The site in this study sets a mixed chemical problem. Aromatic and aliphatic side chains lie close to acids and lysines, and stretches of strand offer their backbone for hydrogen bonding. A binder has to cover the greasy parts without stranding its polar groups, and it has to answer the charges in the right places. The target is a GNAT-family acetyltransferase from Clostridium, possibly only one domain of it; enzymes of this family move an acetyl group from acetyl-CoA to an acceptor. The binder is an antibody Fv, a heavy and a light variable domain. The structures are computed, and so is every effect reported, each resting on how a structure prediction model scored the interface; nothing was measured.

Target sequence: MVFKLEYLDENYAREICSWKYNDEYSVYNYPEWEVISKQNWAITVEEKRKNEFVAVINKCFGLYGYIRFNNNYTRGSFF

Starting design, heavy and light chains: VH: EVQLVESGGGLVQPGGSLRLSCSASGFTFSYYSMHWVRQVPGKGLVWISFTFSRNGETAYADSVRGRFIISRDNAKNTLYLEMNNLRGEDTAVYYCARLRPGSDDWGQGTLVTVSS VL: DIQLTQSPDSLAVSLGERATINCKSSQSLLSSFDGKNMLNWYQQRPGQPPRLLIHWASIRVSGVPDRFSGSGFGTDFTLTITSLQAEDVAIYYCQQVFSESATFGQGTKLEIK

Predicted structure:
Amino acid sequence: MVFKLEYLDENYAREICSWKYNDEYSVYNYPEWEVISKQNWAITVEEKRKNEFVAVINKCFGLYGYIRFNNNYTRGSFF
Amino acid sequence: EVQLVESGGGLVQPGGSLRLSCSASGFTFSYYSMHWVRQVPGKGLVWISFTFSRNGETAYADSVRGRFIISRDNAKNTLYLEMNNLRGEDTAVYYCARLRPGSDDWGQGTLVTVSS
Amino acid sequence: DIQLTQSPDSLAVSLGERATINCKSSQSLLSSFDGKNMLNWYQQRPGQPPRLLIHWASIRVSGVPDRFSGSGFGTDFTLTITSLQAEDVAIYYCQQVFSESATFGQGTKLEIK
């Protein structure tokens, strides 16, 4: 019961997209929010977030990531 | 750059009270759970408490439940630990920490000494 | 609360050799939510705060040398340090993050023989 699911609002989405990996993983870093928003990436579009996403919260960590349900598998949305 | 800086440690008599602070910067404080962990000099790490910002939920180790109160002020990016009815066994370095999968951030600790 | 017991309490190992540290949990740390074993390993060098080495029992934190590895499942976990270096002298802790209380093991002191 330490995991909770919540609506993925824009503030959470911005925070998750801002996470930076170090070293060899830095190739997975997202572009700035303003760039991906102009390109209409699904996580930046409110209607997509409402219908296809959920934020994942862990009590010990706080904001943990998200899950997307759009026929794709749950991929690299944590940490 | 994530930074956590504890303050408020010092010498206090048994039965006394002390309030620790942890100033946080370099991340969106309100989105993350924050922890207090203590370490008696020369001994192991002991988890004390956490606070989850969303719902005001907290948890405490049995040894401090009812005596310690964790709180946070998200507007000031500050975590607190109010310590009451202090005992000799509470003498330790107190760390504030942000724990995440794949990363951790710790302060340098603040020493609390409970002695007559 | 979940109890974590480490063994041994201390060990001395020659440079270049292998060190093995065990952690046993009083209950399973396997999360049914995401299938992860919710166990961390930390290193604490003298005079420093702790440093996360391994999370989810077996995943190295970015920047941690590959001579550190974690393994285990459910209740039994192991930290292995190969090719021991002088800078590996430290106390090592396991920590469970399965429950709402994030308890630590008692620690294992690693020294150079």
């Amino acid at each position: 019961m330490v995991f909770k699911l919540e609506y993925l609002d824009e503030n959470y989405a911005r925070e998750i997209c801002s996470w930076k990996y170090n070293d060899e993983y830095s190739v997975y870093n997202y572009p700035e929010w303003e760039v991906i928003s102009k390109q209409n990436w699904a996580i930046t579009v409110e209607e997509k977030r409402k219908n296809e996403f959920v934020a994942v919260i862990n009590k010990c960590f706080g904001l943990y990531g998200y899950i997307r349900f759009n026929n794709n598998y749950t991929r690299g949305s944590f940490f | 750059e994530v930074q956590l800086v504890e303050s408020g440690g010092g010498l206090v008599q048994p039965g006394g009270s002390l309030r620790l602070s942890c100033s946080a910067s370099g991340f969106t404080f309100s989105y993350y759970s924050m922890h207090w962990v203590r370490q008696v000099p020369g001994k192991g790490l002991v988890w004390i408490s956490f606070t989850f910002s969303r719902n005001g939920e907290t948890a405490y180790a049995d040894s401090v439940r009812g005596r310690f109160i964790i709180s946070r002020d998200n507007a000031k990016n500050t975590l607190y630990l109010e310590m009451n009815n202090l005992r000799g066994e509470d003498t330790a370095v107190y760390y504030c920490a942000r724990l995440r999968p794949g990363s951790d951030d710790w302060g340098q600790g603040t020493l609390v000494t409970v002695s007559s | 609360d979940i109890q974590l017991t480490q063994s041994p309490d201390s060990l001395a190992v020659s440079l270049g050799e292998r060190a093995t540290i065990n952690c046993k949990s009083s209950q399973s740390l396997l999360s049914s939510f995401d299938g992860k074993n919710m166990l961390n390993w930390y290193q604490q060098r003298p005079g420093q705060p702790p440093r996360l080495l391994i999370h989810w029992a077996s995943i190295r934190v970015s920047g941690v040398p590959d001579r550190f590895s974690g393994s285990g499942f459910g209740t039994d976990f192991t930290l292995t340090i190969t090719s021991l270096q002088a800078e590996d002298v430290a106390i090592y802790y396991c920590q469970q993050v399965f429950s709402e209380s994030a308890t630590f093991g008692q620690g294992t002191k690693l020294e150079i023989k």

Residues are numbered sequentially along each chain, not by an antibody scheme. In the starting model, the heavy chain supplied most of the contacts. Its first CDR ran along target residues E15, L63, F61 and C60, its second reached K59 and Y12, and its third covered F61 and Y64. The light chain added F33 against F3, L5 and V56, and polar contacts near D23. Each round below tested mutations on the working design, meaning the best-scoring design so far.

Round 1: heavy S33Q and heavy E57Q

Heavy S33, in CDR-H1, was small and busy. Its side chain hydrogen-bonded to the backbone of target K59 and G62, its backbone paired with that of F61, and it packed against C60 and F61. Heavy E57, in CDR-H2, formed a salt bridge with K59. The double mutant scored far below the starting design, which remained the working design. The model settled on no reliable arrangement, so the new contacts cannot be read. Glutamine is neutral and could not have kept the salt bridge, a likely part of the loss, though the two mutations were not separated.

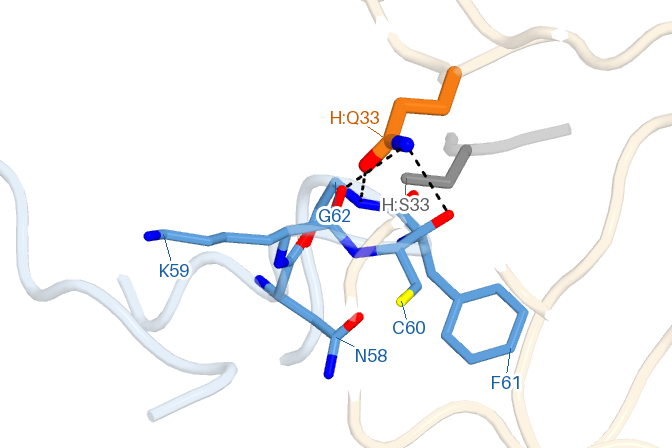
Heavy S33Q, with the old side chain in gray, the new one in orange and target residues N58, K59, C60, F61 and G62 in blue. Throughout, dashed lines are the polar contacts of just the one model drawn; the discussion ignores those that don't recur across predictions.

Round 2: heavy S33R and heavy P101R

Position 33 was changed again, this time to arginine, together with P101 in CDR-H3, which had packed against target F61, Y64 and F79. This pair scored below the working design and was not kept. The binder shifted on the target. R33 still hydrogen-bonded to the backbone of K59 and lay against K59, C60, F61 and G62, but the backbone pairing with F61 was gone. R101 moved to W19 and the backbone of Y64. A long, charged side chain probably fits poorly where serine had sat, next to a lysine, but R101 may share the blame.

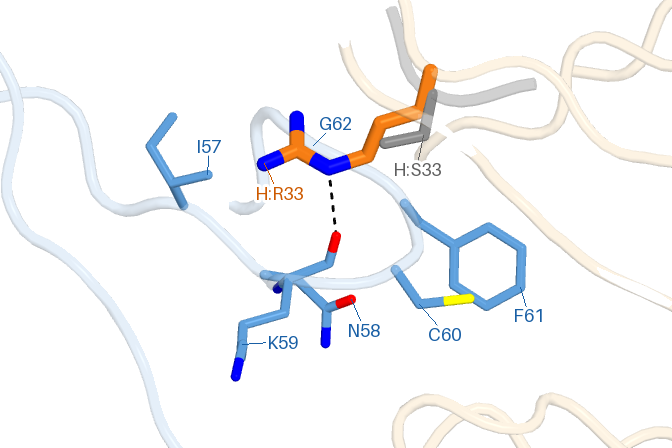
Heavy S33R, with the old binder laid onto the new pose and target residues I57, N58, K59, C60, F61 and G62 shown.

Round 3: heavy E57D and light S31R

Here the acid at heavy 57 was kept but shortened by one carbon. On the light chain, S31 in CDR-L1, which only grazed target F3, became arginine. The result was far below the working design, which stood unchanged. Again no trustworthy pose emerged, so the contacts offer no explanation. Aspartate's shorter reach toward K59 is one possible cause, and the new positive charge on the light chain is another.

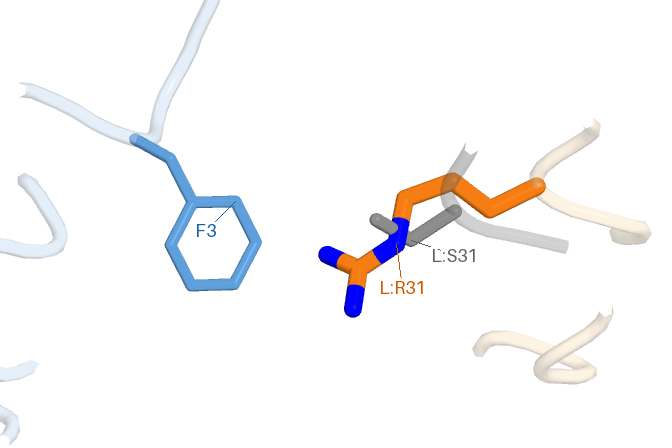
Light S31R, with the variant laid onto the earlier design's pose and target residue F3 shown.

Round 4: heavy Y31F and heavy L99S

Heavy Y31, in CDR-H1, packed against target N11, Y12, E15 and L63 and paired backbone to backbone with L63. Heavy L99, in CDR-H3, packed against F61. With both mutated, the design scored above its predecessor and became the working design. F31 kept every one of those contacts, S99 still touched F61, and light F33 gained a contact with I67. Y31 had shown no side-chain hydrogen bond to the target, so dropping its hydroxyl probably cost little and may have removed a polar group that had no partner there. Which mutation deserved the credit was still open.

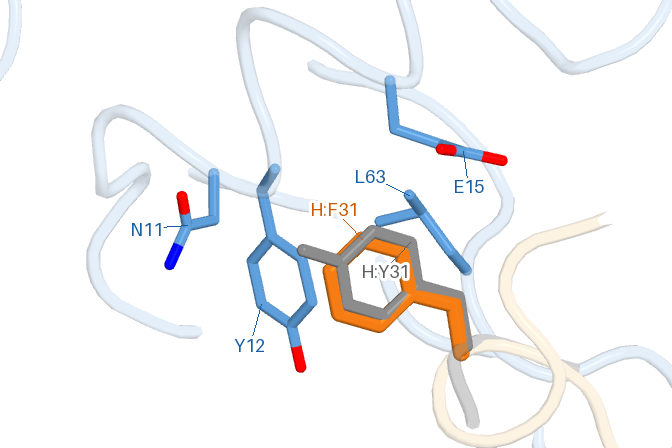
Heavy Y31F, with target residues N11, Y12, E15 and L63 shown.

Round 5: heavy N55D and heavy S99L

This round returned position 99 to leucine, opposite target F61, and changed N55 in CDR-H2, which had no lasting contact with the target, to aspartate. The pair scored above the working design and replaced it, leaving Y31F and N55D as the only differences from the start. L99 packed against F61 as S99 had, D55 still made no lasting contact, and light F33 lost I67. Leucine offers F61 a larger apolar surface, which may have helped, but the contacts do not show how much D55 contributed.

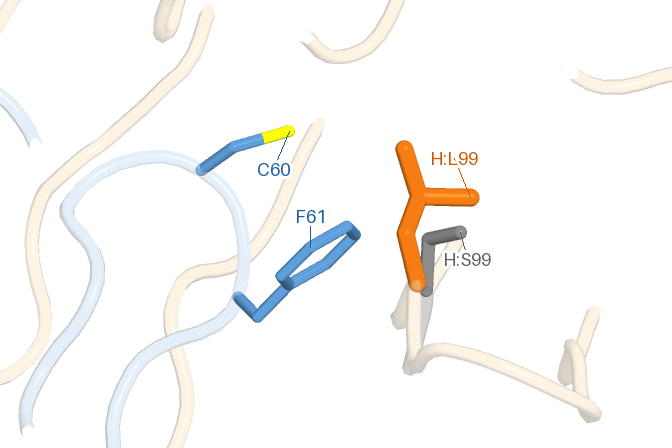
Heavy S99L, with target residues C60 and F61 shown.

Round 6: heavy T28Y and light F98I

Heavy T28, in CDR-H1, hydrogen-bonded to target E15. Light F98, in CDR-L3, made only slight contact with V2. Changing both gave a score below the working design, which was retained. Y28 no longer held the hydrogen bond and merely brushed E15, while I98 touched V2 as lightly as phenylalanine had. The lost hydrogen bond is the more visible change and the likelier reason, though not a proven one.

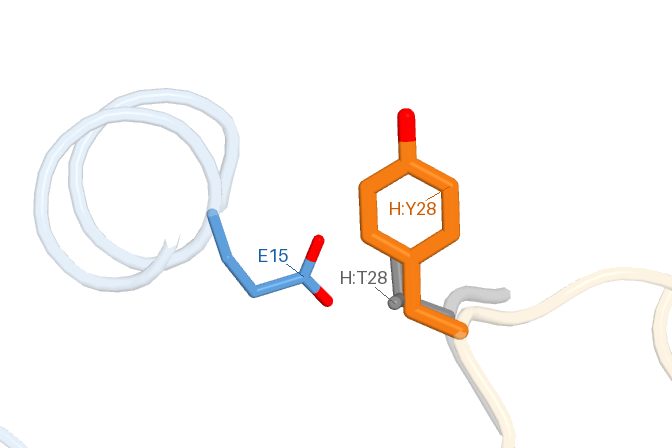
Heavy T28Y, with target residue E15 shown.

Round 7: heavy Y32F and heavy R100K

Heavy Y32, in CDR-H1, hydrogen-bonded to target E15 and W19 and packed against both. Heavy R100, in CDR-H3, lay against W19. The double mutant came out below the working design and was set aside. F32 and K100 preserved the packing, but both hydrogen bonds from position 32 disappeared, as did those from heavy T28 to E15 and light S62 to D23. Phenylalanine has no hydroxyl, which probably explains at least the first loss. New light-chain contacts with I67 and Y64 did not make up the difference.

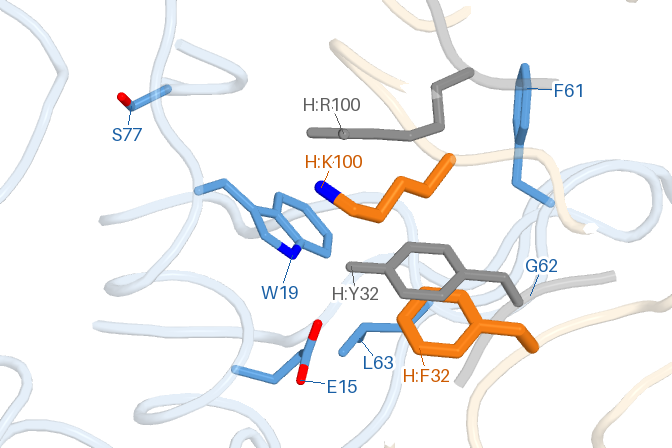
Heavy Y32F and R100K, with target residues E15, W19, F61, G62, L63 and S77 shown.

Round 8: light I59F and light F98Y

Light I59, in CDR-L2, packed against target F78, and light F98 brushed V2. With both mutated, the score was about level with the working design, so the mutations were not carried forward. F59 still covered F78, and Y98 still brushed V2. Elsewhere, heavy R54 lost its hydrogen bond to Y12. One apolar side chain had replaced another against F78, which fits the small effect.

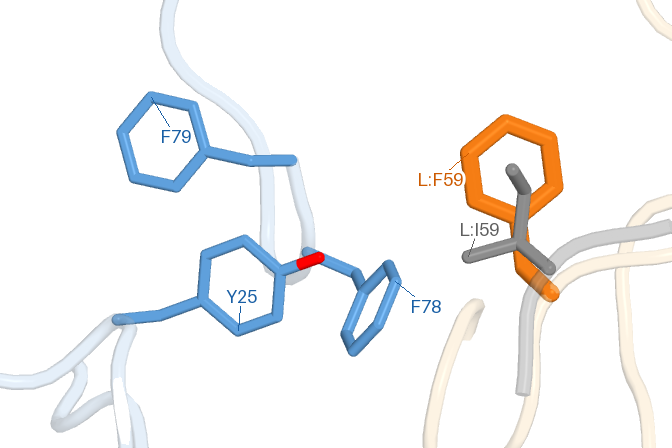
Light I59F, with target residues Y25, F78 and F79 shown.

Round 9: heavy F52M and heavy P101I

Heavy F52, in CDR-H2, spanned target K4, I57 and K59. Heavy P101 packed against F61 and Y64. This combination scored below the working design, which held its place. M52 kept the two lysines but lost I57, while I101 kept both of its neighbors. Heavy D55 and E57 each gained a salt bridge with K4, yet the score still fell. The loss of a flat aromatic surface at position 52 may be the reason, although I101 was never tested alone.

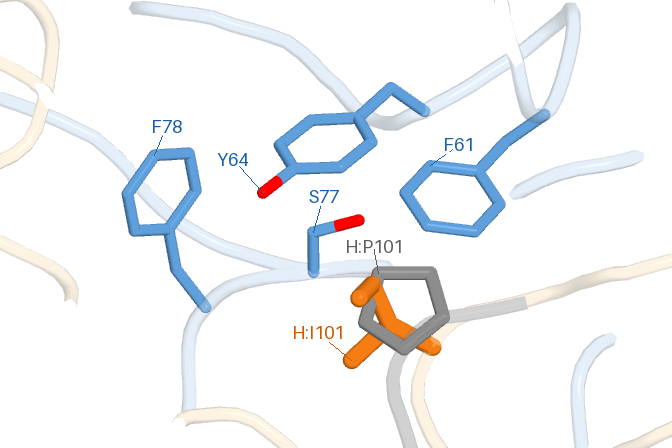
Heavy P101I, with target residues F61, Y64, S77 and F78 shown.

Round 10: heavy H35F and heavy R100Y

Heavy H35, in CDR-H1, hydrogen-bonded through its side chain to the backbone of target C60 and also packed there. Heavy R100 lay against W19. Mutating the two together dropped the score far below that of the working design, which stayed in place. F35 still packed against C60 and Y100 against W19, but the hydrogen bond to C60 was lost. Phenylalanine cannot form it, a plausible cause of much of the fall. New salt bridges from heavy D55 to K4 and light E100 to K59 did not offset it.

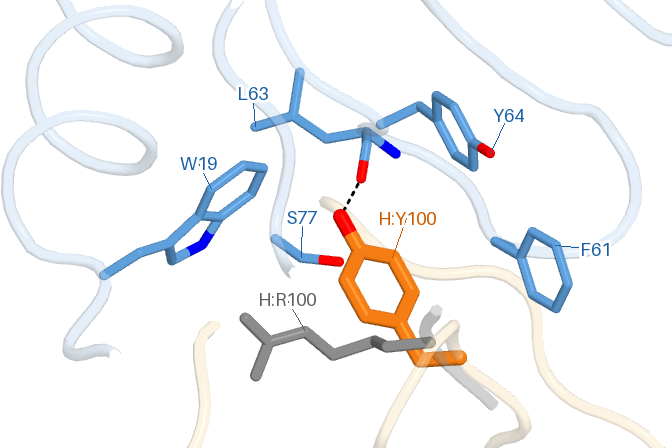
Heavy R100Y, with target residues W19, F61, L63, Y64 and S77 shown.

Round 11: light S31W and light F33M

Both mutations fell in CDR-L1. S31 grazed target F3, and F33 packed against F3, L5 and V56. The outcome was far below the working design, and neither was kept. W31 took up broad contacts with F3, V56, Y64 and F78, while M33 left its old neighbors for I67. On the heavy chain, F31 lost L63 and Y32 lost its packing on W19. The bulky tryptophan probably displaced its neighbors, so that more contact in one place came at a cost in others.

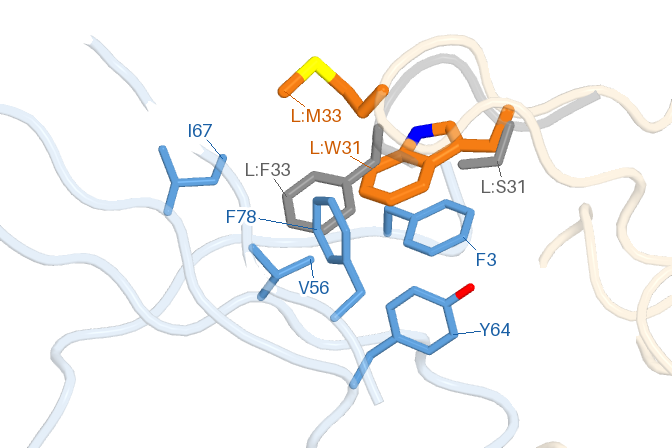
Light F33M and S31W, with the old binder laid onto the new pose and target residues F3, V56, Y64, I67 and F78 shown.

Round 12: heavy E57Y and light H55Y

Heavy E57 both packed against target K59 and formed a salt bridge with it. Light H55, a framework residue, packed against F78. Once mutated, the pair scored below the working design, which carried on unchanged. Y57 still lay against K59 but without the salt bridge, and Y55 lost touch with the target. Tyrosine brings no negative charge to meet the lysine, a likely reason for part of the drop. A new salt bridge between heavy R54 and D9 did not restore the score.

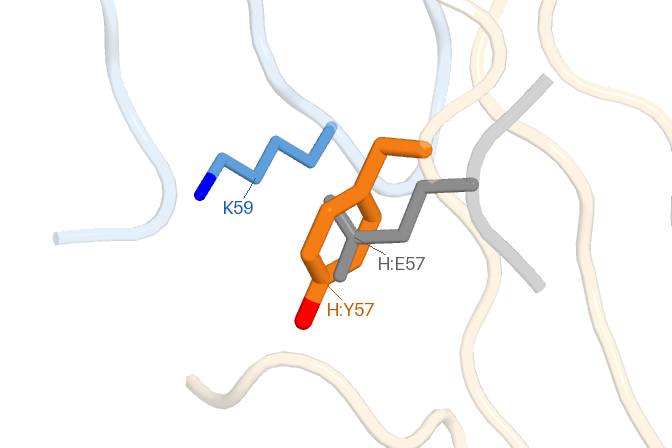
Heavy E57Y, with target residue K59 shown.

Round 13: heavy F52L and light S99Y

Heavy F52 was tested again, now as leucine, alongside light S99 in CDR-L3, which had only slight contact with target V2 and C60. The score was below that of the working design, and the mutations were dropped. L52 held on to K59 but lost K4 and I57, and Y99 lost its slight contacts. Leucine is smaller than phenylalanine and probably could not span the same patch.

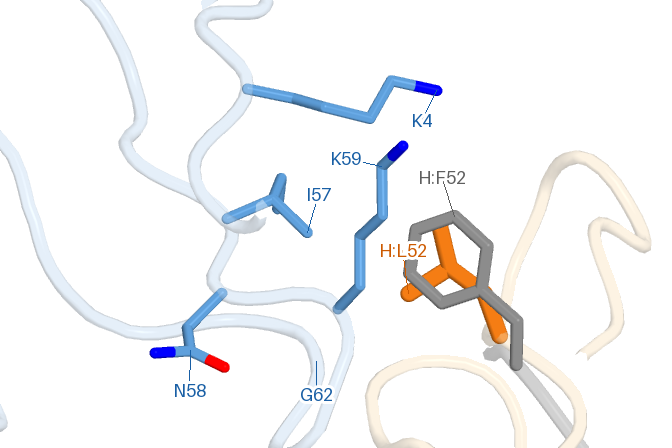
Heavy F52L, with target residues K4, I57, N58, K59 and G62 shown.

Round 14: heavy Y32V and light R60K

Heavy Y32 still carried its two hydrogen bonds and its packing on target E15 and W19. Light R60, in CDR-L2, brushed Y25 and F78. This pair scored far below the working design, which was kept. V32 only grazed F61 and G62, K60 lost its light contacts, and heavy F52 came away from K4 and K59. Valine has neither the ring nor the hydroxyl of tyrosine, which probably accounts for the loss at E15 and W19.

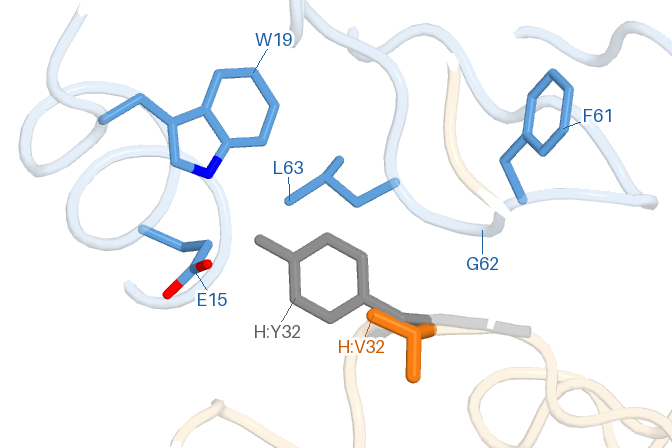
Heavy Y32V, with target residues E15, W19, F61, G62 and L63 shown.

Round 15: heavy F31K and heavy S53P

Heavy F31 packed against target N11, Y12, E15 and L63, while S53, in CDR-H2, brushed G62 and L63. Together the mutations scored far below the working design, which remained. K31 kept the listed contacts of F31, including the backbone pairing with L63, and P53 still grazed G62. The local contacts therefore do not explain so large a drop. Placing a charged group where an aromatic ring had packed is one possible reason, and the stiffer proline is another.

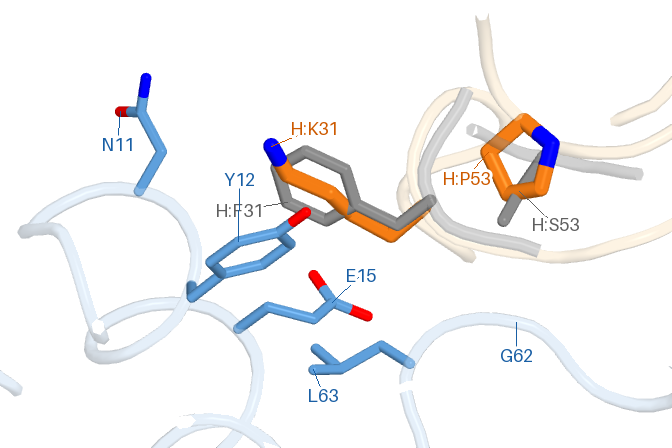
Heavy F31K and S53P, with target residues N11, Y12, E15, G62 and L63 shown.

Round 16: heavy R100T and light W56F

Heavy R100 lay against target W19, and light W56, in CDR-L2, packed against F78. The double mutant scored below the working design and was not adopted. T100 only grazed F61, F56 turned from F78 to Y64, and heavy Y32 lost its packing on W19. Threonine is probably too short to cover W19 as arginine did, though the light-chain change may also have contributed.

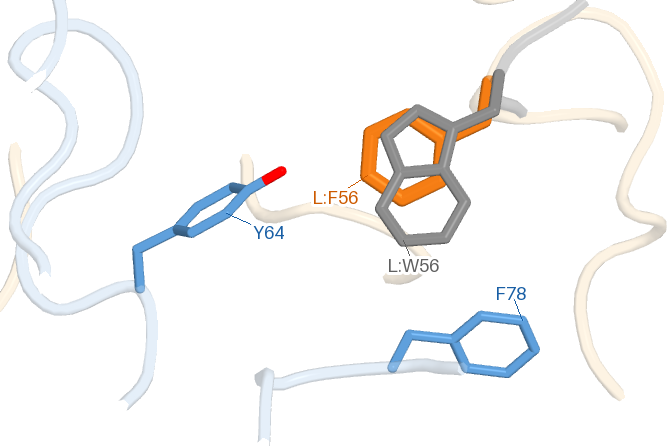
Light W56F, with target residues Y64 and F78 shown.

Round 17: heavy F31L and heavy F50W

Heavy F31 was changed once more, to leucine, together with F50 in CDR-H2, which packed against target K59. The score fell below that of the working design. L31 kept Y12, E15 and the contacts with L63 but lost N11. W50 still packed against K59, while heavy Y32 lost W19 and F52 lost K59. Leucine lacks the flat ring of phenylalanine, which may explain the narrower contact, but the larger W50 could have disturbed its surroundings too.

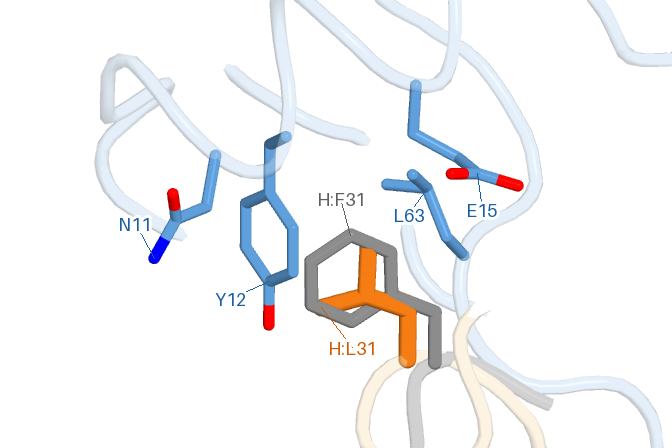
Heavy F31L, with target residues N11, Y12, E15 and L63 shown.

The best design overall was therefore the one reached in round 5. It differs from the start by heavy Y31F and N55D, and it scored far above it.

Final design, heavy and light chains: VH: EVQLVESGGGLVQPGGSLRLSCSASGFTFSFYSMHWVRQVPGKGLVWISFTFSRDGETAYADSVRGRFIISRDNAKNTLYLEMNNLRGEDTAVYYCARLRPGSDDWGQGTLVTVSS VL: DIQLTQSPDSLAVSLGERATINCKSSQSLLSSFDGKNMLNWYQQRPGQPPRLLIHWASIRVSGVPDRFSGSGFGTDFTLTITSLQAEDVAIYYCQQVFSESATFGQGTKLEIK

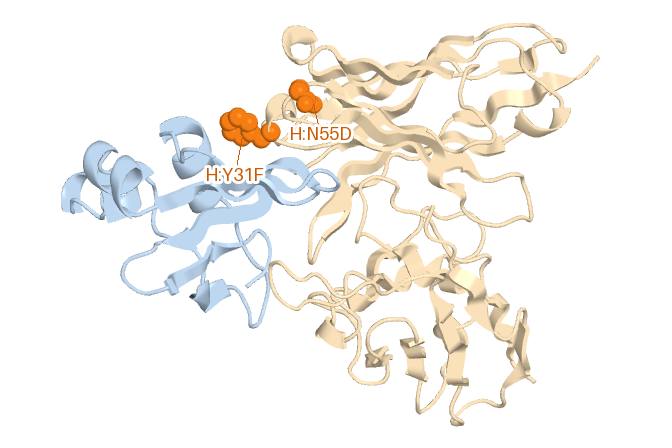
The whole final complex, with the target in pale blue, the binder in pale orange and the side chains that differ from the start as orange spheres.

The predictions favor a binder that meets this target mainly through its heavy chain. Position 31 seems to want an aromatic, apolar side chain against N11, Y12, E15 and L63: phenylalanine was carried forward, while lysine and leucine scored lower, each alongside another mutation. Position 32 wants tyrosine, whose ring and hydroxyl both serve E15 and W19. T28 adds a hydrogen bond to E15 that is worth keeping.

Over the strand backbone, the predictions favor small serine at 33 and hydrogen-bonding histidine at 35. Position 52 suits a broad aromatic, since methionine and leucine both covered less and scored lower. Position 57 calls for glutamate facing K59: glutamine, aspartate and tyrosine all scored lower, though never alone. Arginine at 100 and proline at 101 also outscored their paired replacements. Leucine at 99 suits F61, but serine there was compatible with a gain. D55 belongs to the best design without a lasting contact, so its role remains unclear.

On the light chain, F33 appears best left against F3, L5 and V56, and S31 best left small. Position 59 looks tolerant of another apolar side chain against F78.

What to avoid, on these predictions, is removing the charge opposite K59, putting long or charged groups into the tight CDR-H1 contacts, or trading a hydrogen-bonding side chain for one that only fills space. New contacts, even salt bridges, did not reliably repay the loss of established ones. Because every round changed two residues, these lessons are best treated as leads for single-mutation tests.